Student: The target is an iron chaperone from Acholeplasma: MGYITSFEQYVEHTIKDEINKTKYVEFVNWIKNNFPLTLEIRWNQPMFTKDQTFIISVTAAKNHMSVAPEKYTLDYFRKSIQESRYKDSSHLFQIQFKQEINYDLLKRIIDFQIEDKKNYKKFWRES

The starting design is a 63-residue minibinder: GEEEEEEEEEDLKKLDRKYKKMYKTYDIFMKLFKKLEKAGDYEEIKKAEKKYNEKMNKIFAVQ

The two are predicted to dock like this:
């Protein structure tokens, strides 16, 4: 059923516009290079993990990227996310390709996830 | 404009529903695995793992 097994396959399948592709890959590489996380493909989706637990996912569509830091963390940062003018839902927020990426906010979100889940044993927090 | 905003809002809702489904599927199967492990039923654990991954892969199926 699932045929995406590498990040390169995910990018080529998901993003056709070369400018958007470059921006997305640079964002993912920023995470790879600045945090002690592993980039995996699980169930056709890119996911960043640490010590077998999910930390964050960044996925792409035609006009935006979607950031999934789990509901608990999203709720904690929701005001800051909204102040950055990112649309949000219960489990995600979106960064349009035309918007600037708020790297300071992303750093705070990822640092929070890593610290809060440092002794966590399951892949995701319970809903 | 408004047309682009409506399309982006529908994409957000669609993806949010997929994540809800993924988390719900995870919760259901983690409870099942715990029950099966307590019973020592390793063949049922293997069957449940296959079903779990099949359900998860279908949420974000590749076309």
């Amino acid at each position: 059923m699932g045929y995406i097994t590498s990040f390169e396959q995910y990018v080529e399948h998901t993003i056709k516009d070369e400018i958007n592709k470059t921006k997305y890959v640079e964002f993912v590489n920023w995470i790879k290079n600045n945090f002690p996380l592993t980039l995996e493909i699980r169930w056709n989706q890119p996911m960043f993990t640490k010590d077998q637990t999910f930390i964050i996912s960044v996925t792409a569509a035609k006009n935006h990227m979607s950031v999934a830091p789990e509901k608990y963390t999203l709720d904690y940062f929701r005001k800051s996310i909204q102040e950055s003018r990112y649309k949000d839902s219960s489990h995600l927020f979106q960064i349009q390709f035309k918007q600037e990426i708020n790297y300071d906010l992303l750093k705070r979100i990822i640092d929070f996830q890593i610290e809060d889940k440092k002794n966590y044993k399951k892949f995701w927090r319970e809903s | 404009g408004e047309e682009e905003e409506e399309e982006e809002e529908e994409d957000l809702k669609k993806l949010d529903r997929k994540y809800k489904k993924m988390y719900k599927t995870y919760d259901i199967f983690m409870k099942l695995f715990k029950k099966l492990e307590k019973a020592g039923d390793y063949e049922e654990i293997k069957k449940a793992e296959k079903k779990y991954n099949e359900k998860m892969n279908k949420i974000f199926a590749v076309q």

Where do they meet?

Tutor: The binder's first helix runs along target H64, the K87 to L92 loop, and F123 and W124. Its second helix meets target W43, N44 and Q45. Every structure and outcome here comes from prediction, not from an assay. We compare each variant with the template, the best design so far.

Student: Take E to M at position 4, Y to F at 23 and Y to K at 26. E4 has no steady contact, Y23 lies against target H91 and W124, and Y26 rests on F123 and W124, hydrogen bonding to F123's backbone. How does affinity change?

Tutor: Predicted affinity falls sharply. M4 grazes target N63 and F23 keeps both partners, but K26 retains only W124. Losing F123 is a plausible cause.

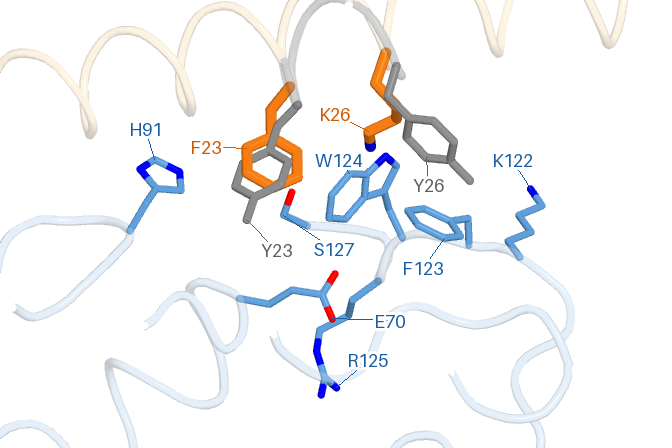
Y to F at 23 and Y to K at 26 near target H91, F123 and W124, with old side chains gray, new ones orange and target residues blue. These views use one predicted model apiece and draw its polar contacts as dashes; the text goes by what most predictions agree on, which may be fewer bonds.

Student: I only have budget for improvements. Does L to M at position 15 with K to R at 34 qualify? L15 touches target L92, and K34 has no stable partner.

Tutor: It qualifies: predicted binding rises, and this becomes the template. M15 keeps L92, while R34 forms a salt bridge with target E126, despite the like charge of K122 nearby. That bridge may help, though neither mutation is tried alone.

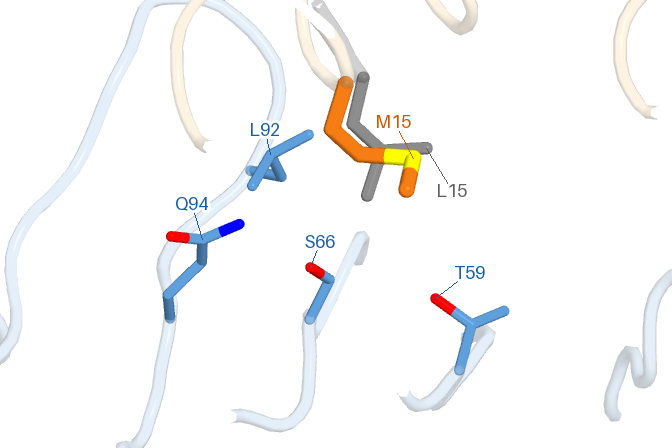
L to M at 15 beside target L92 and Q94.

Student: Do D to Q at position 11, Y to L at 26 and Q to E at 63 cost anything? D11 leans on target H64, Y26 holds F123 and W124, and Q63 brushes H13.

Tutor: Yes, much of the predicted binding. Q11 keeps H64 and E63 remains peripheral, but L26 loses F123. Hydrophobicity alone may not replace tyrosine's ring and hydroxyl.

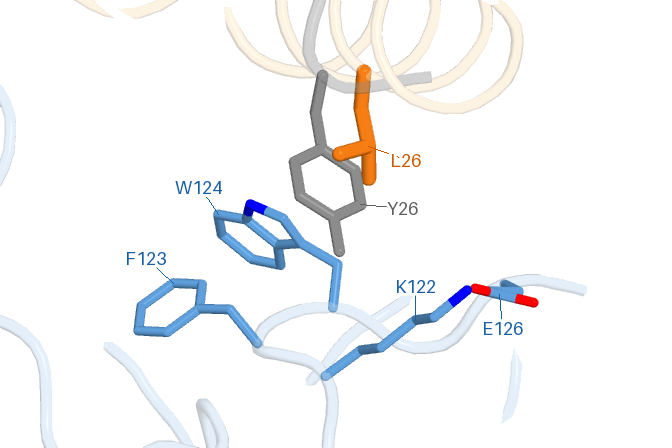
Y to L at 26 beside target F123 and W124.

Student: With E to D at position 9 and L to K at 12, does the binder hold differently? E9 pairs with target K87, and L12 nestles among K87, D88, S89, L92 and Q94.

Tutor: Yes, its modelled hold weakens. D9 keeps the salt bridge. K12 hydrogen bonds to target D88's backbone but leaves K87 and L92, and binder D16 loses H91. This niche probably suits a nonpolar side chain.

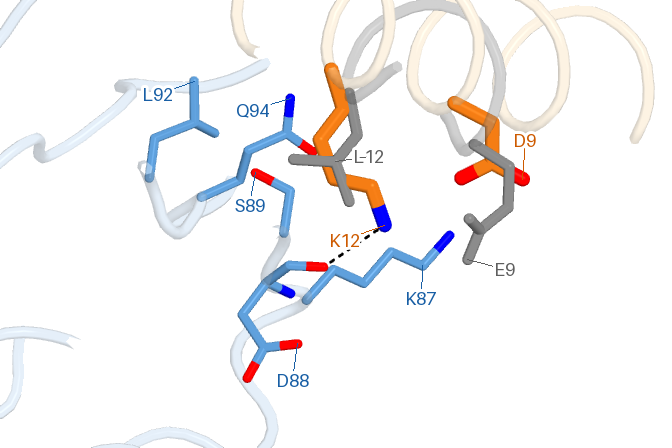
E to D at 9 and L to K at 12 near target K87, D88 and L92.

Student: Do Y to K at position 19, Y to R at 26 and R to K at 34 outperform the template? Y19 contacts target S57, A68 and L92, Y26 holds F123 and W124, and R34 pairs with E126.

Tutor: They underperform badly in the prediction. K19 touches only target H91, R26 only W124, and K34 loses the bridge. Any of these losses could contribute.

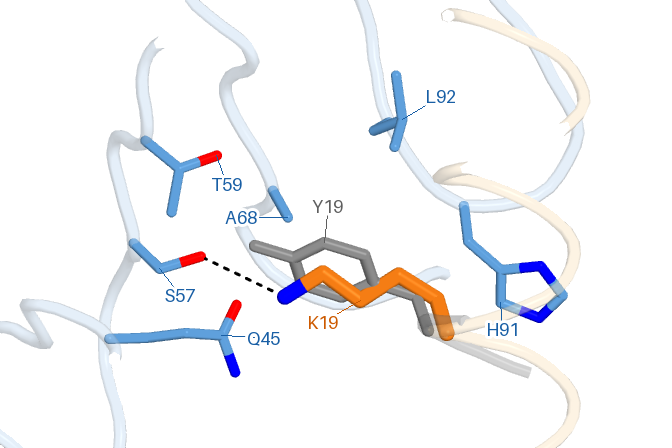
Y to K at 19 among target A68, H91 and L92.

Student: Suppose we take D to S at position 16, F to H at 60 and V to S at 62. D16 hydrogen bonds along target S89 to H91, F60 meets N44 and Q45, and V62 touches G2, I4 and N44. An upgrade?

Tutor: No, a large predicted downgrade. The binder cannot be placed reliably, so there are no new contacts to explain it.

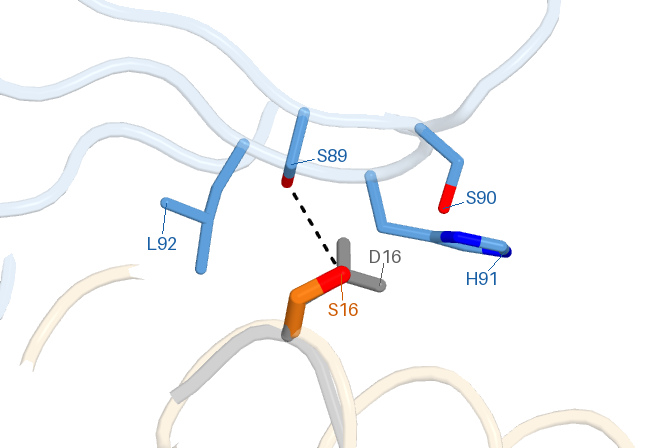
D to S at 16 by target S89, S90 and H91.

Student: How do G to N at position 1 and A to L at 48 change affinity? Neither old residue steadily touches the target.

Tutor: Predicted affinity is about the same, so the template stays. Neither replacement engages the target, which likely explains it.

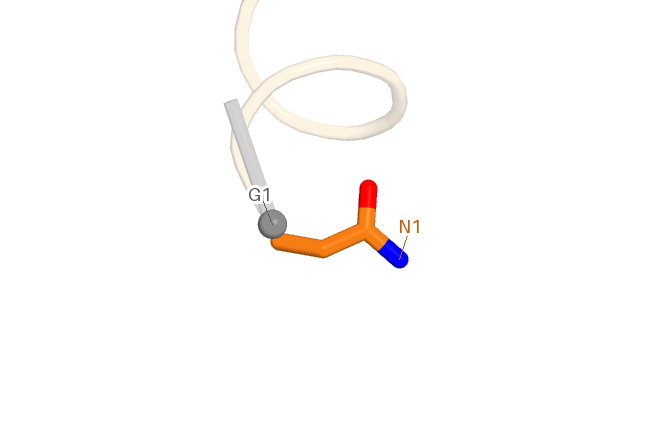
G to N at 1, with no target residue close enough to draw.

Student: Do E to W at position 5, L to T at 12 and D to S at 16 earn a place in my budget? E5 pairs with target K87, while L12 and D16 grip the loop running from there to L92.

Tutor: No, predicted binding drops steeply, and the binder's position becomes uncertain. Disturbing three contacts with one loop may be too much.

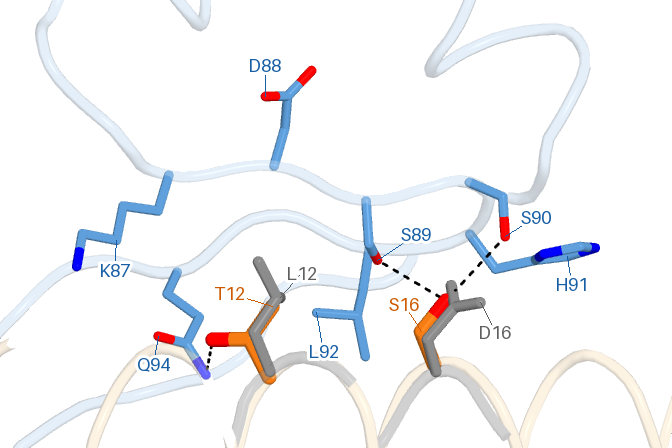
L to T at 12 and D to S at 16 along target K87 to L92.

Student: Is there a cost to M to L at position 15 with D to S at 16? M15 touches target L92, and D16 bonds to S89, S90 and H91.

Tutor: Yes, a heavy predicted one. L15 keeps L92, and S16 bonds to S89 and S90 but loses H91. Since the starting design accommodates L15, I suspect serine, which lacks aspartate's reach and charge.

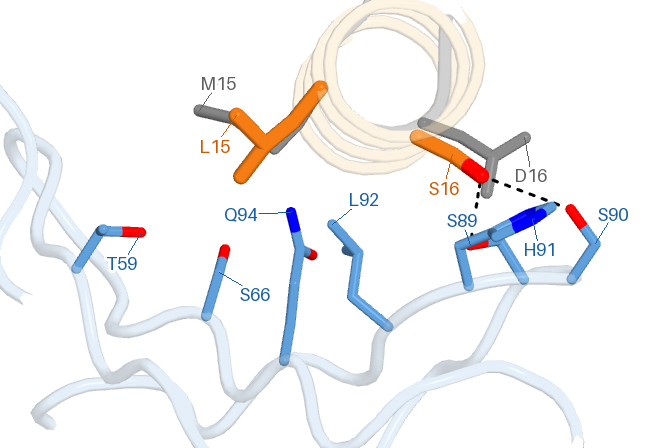
M to L at 15 and D to S at 16 near target S89, H91 and L92.

Student: Do Y to F at position 19 and F to V at 60 alter the grip? Y19 bonds to target S57 and touches A68 and L92. F60 rests on Q45, its backbone bonding to N44.

Tutor: Yes, the predicted grip is far weaker. No trustworthy arrangement emerges, so contacts cannot tell us which mutation matters.

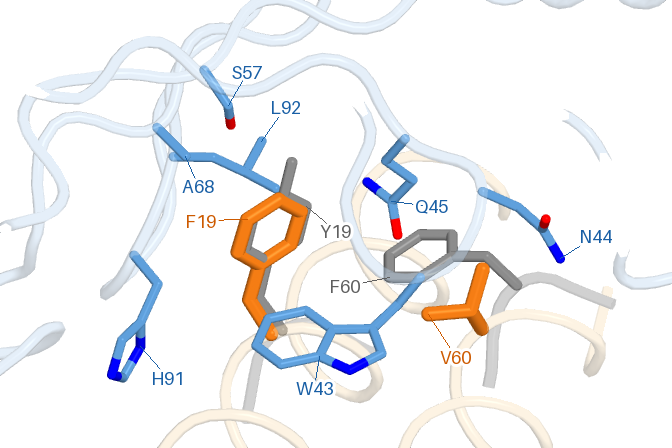
Y to F at 19 and F to V at 60 near target L92, N44 and Q45.

Student: Do L to A at position 12, Y to D at 23 and Q to R at 63 beat the template? L12 fills its niche by target L92, Y23 spans H91 and W124, and Q63 skims H13.

Tutor: No, they are predicted to trail it. A12 reaches only target Q94, D23 bonds to H91 but loses W124, and R63 still skims H13. The smaller side chains probably cover too little surface.

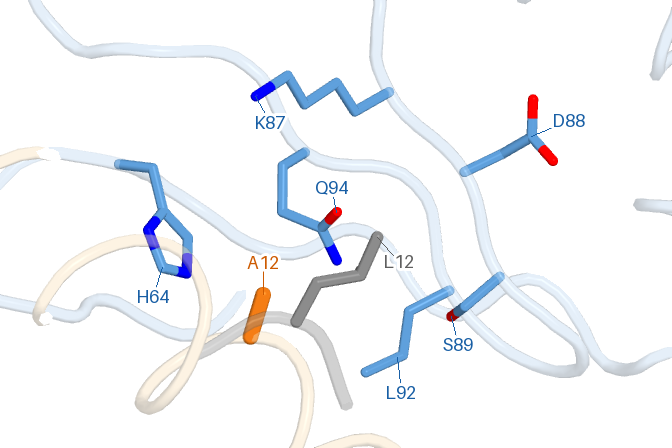
L to A at 12 facing target L92 and Q94.

Student: Would Y to L at position 52 with V to T at 62 be an upgrade? Y52 lies on target W43, and V62 on G2, I4 and N44.

Tutor: A downgrade, by prediction. L52 loses W43, and T62 shifts to target M1. Binder Y26 also loses its bond to F123, and R34 its salt bridge, suggesting the effects spread.

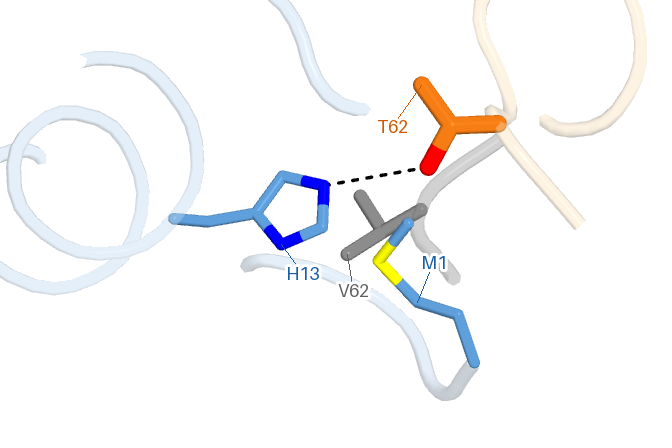
V to T at 62 near target M1 and H13, with the old binder laid onto the new pose.

Student: What do Y to L at position 52 and N to Y at 53 do to affinity? Both old residues contact target W43, N53 by a hydrogen bond.

Tutor: They probably lower it, going by the model. L52 again misses W43, and Y53 only brushes target Y3 and W43. That tryptophan seems to suit an aromatic neighbor at 52 and a small polar one at 53.

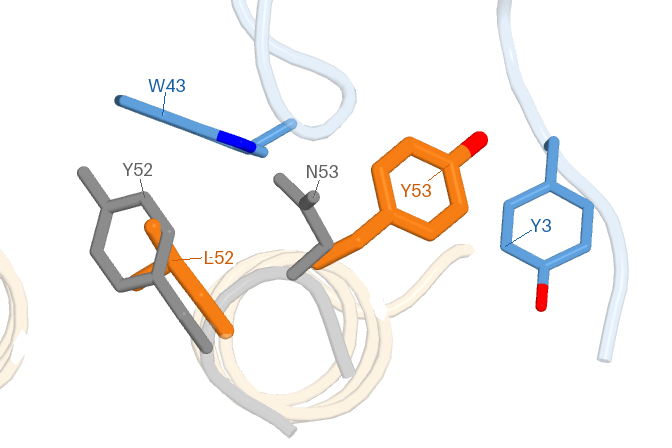
Y to L at 52 and N to Y at 53 beside target Y3 and W43.

Student: Are E to R at position 5, L to E at 12 and Y to F at 23 worth funding? E5 pairs with target K87, L12 sits against the loop through L92, and Y23 against H91 and W124.

Tutor: No, computed binding is far lower. R5 loses K87, and E12 pairs with it instead but abandons D88, S89 and L92. F23 keeps its partners. A salt bridge seems a poor trade for leucine's fit.

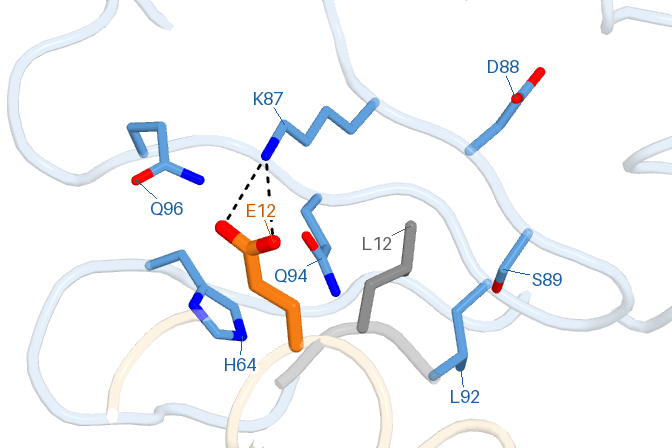
L to E at 12 near target K87, L92 and Q94.

Student: Do we lose anything with D to A at position 11, Y to L at 19 and M to A at 22? D11 touches target H64, Y19 contacts S57, A68 and L92, and M22 meets M47 and W124.

Tutor: No, predicted binding improves, making this the template. A11 barely reaches H64, L19 rests on target H91 and L92, and A22 keeps W124. Binder E8 gains a hydrogen bond to H64. Smaller side chains may let the helix settle, but no single mutation can take credit.

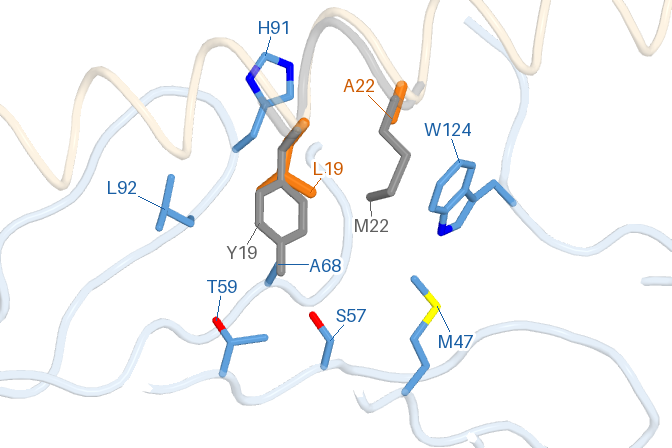
Y to L at 19 and M to A at 22 near target H91, L92 and W124.

Student: Does the hold change with L to H at position 19 and V to I at 62? L19 touches target H91 and L92, and V62 touches I4, H13 and N44.

Tutor: Yes, it loosens in the model. Both replacements keep those partners, so their own contacts don't explain it. Binder D16 loses contacts with H91 and L92, which may matter.

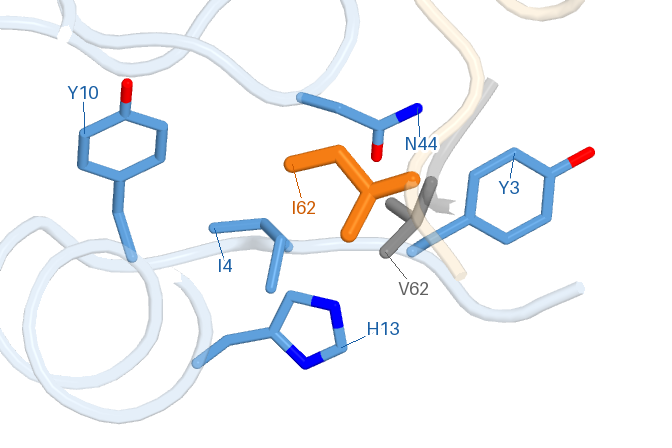
V to I at 62 among target I4, H13 and N44.

Student: Do Y to L at position 23 and Y to D at 26 outdo the template? Y23 spans target H91 and W124, while Y26 contacts F123, W124 and E126.

Tutor: No, predicted binding is weaker. Each replacement keeps only W124, and Y26's bonds to the target backbone vanish. The tyrosines' reach probably matters.

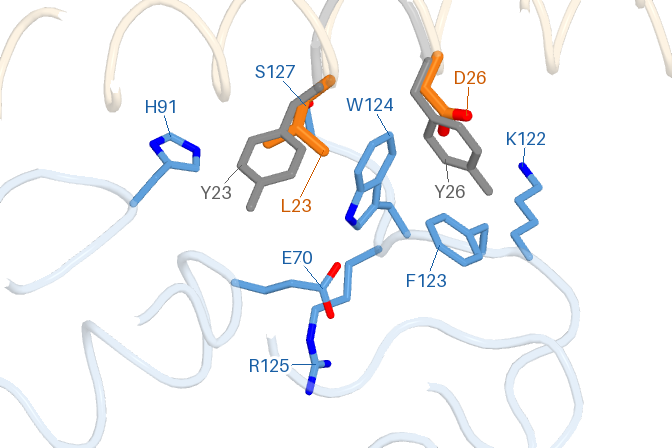
Y to L at 23 and Y to D at 26 near target H91, F123 and W124.

Student: Suppose we choose E to W at position 5, L to Y at 19 and F to S at 60. E5 pairs with target K87, L19 touches H91 and L92, and F60 meets W43, N44 and Q45. An upgrade?

Tutor: No, a steep predicted downgrade. W5 rests on K87 without a salt bridge, Y19 regains target S57 and A68 but leaves L92, and S60 stays against W43 and Q45. Earlier templates accommodate Y19, so the lost charge or phenyl ring may matter more.

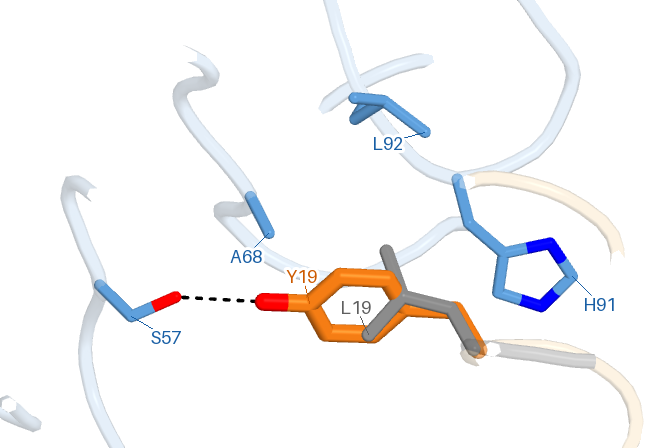
L to Y at 19 among target S57, A68, H91 and L92.

Student: Which design comes out best, and what does this target want?

Tutor: The best predicted binder carries A11, M15, L19, A22 and R34: GEEEEEEEEEALKKMDRKLKKAYKTYDIFMKLFRKLEKAGDYEEIKKAEKKYNEKMNKIFAVQ

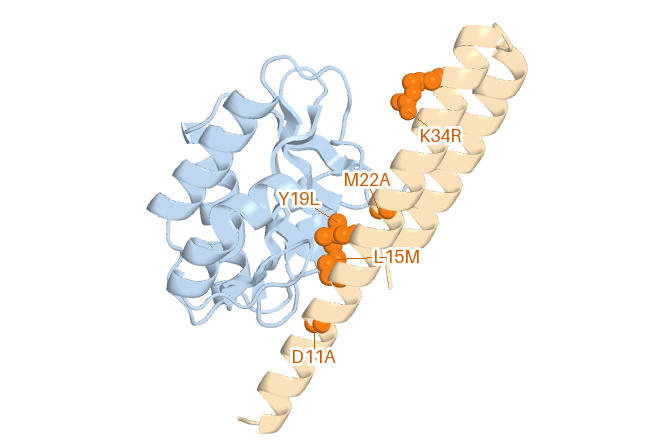
The final complex, with target pale blue, binder pale orange and side chains that differ from the start as orange spheres.

Tutor: Mutations come in groups, so individual preferences remain inferences. Along the target's K87 to L92 loop, the predictions favor an acid at binder position 5, leucine at 12, aspartate at 16 and nonpolar side chains at 15 and 19. Around target F123 to E126, they favor tyrosines at binder 23 and 26, with arginine at 34. Near target W43 and N44, they favor keeping binder Y52, N53, F60 and V62. Alanine fits at 11 and 22. They suggest avoiding charged or smaller residues at 12, serine at 16, and losing the aromatic rings at 26, 52 and 60.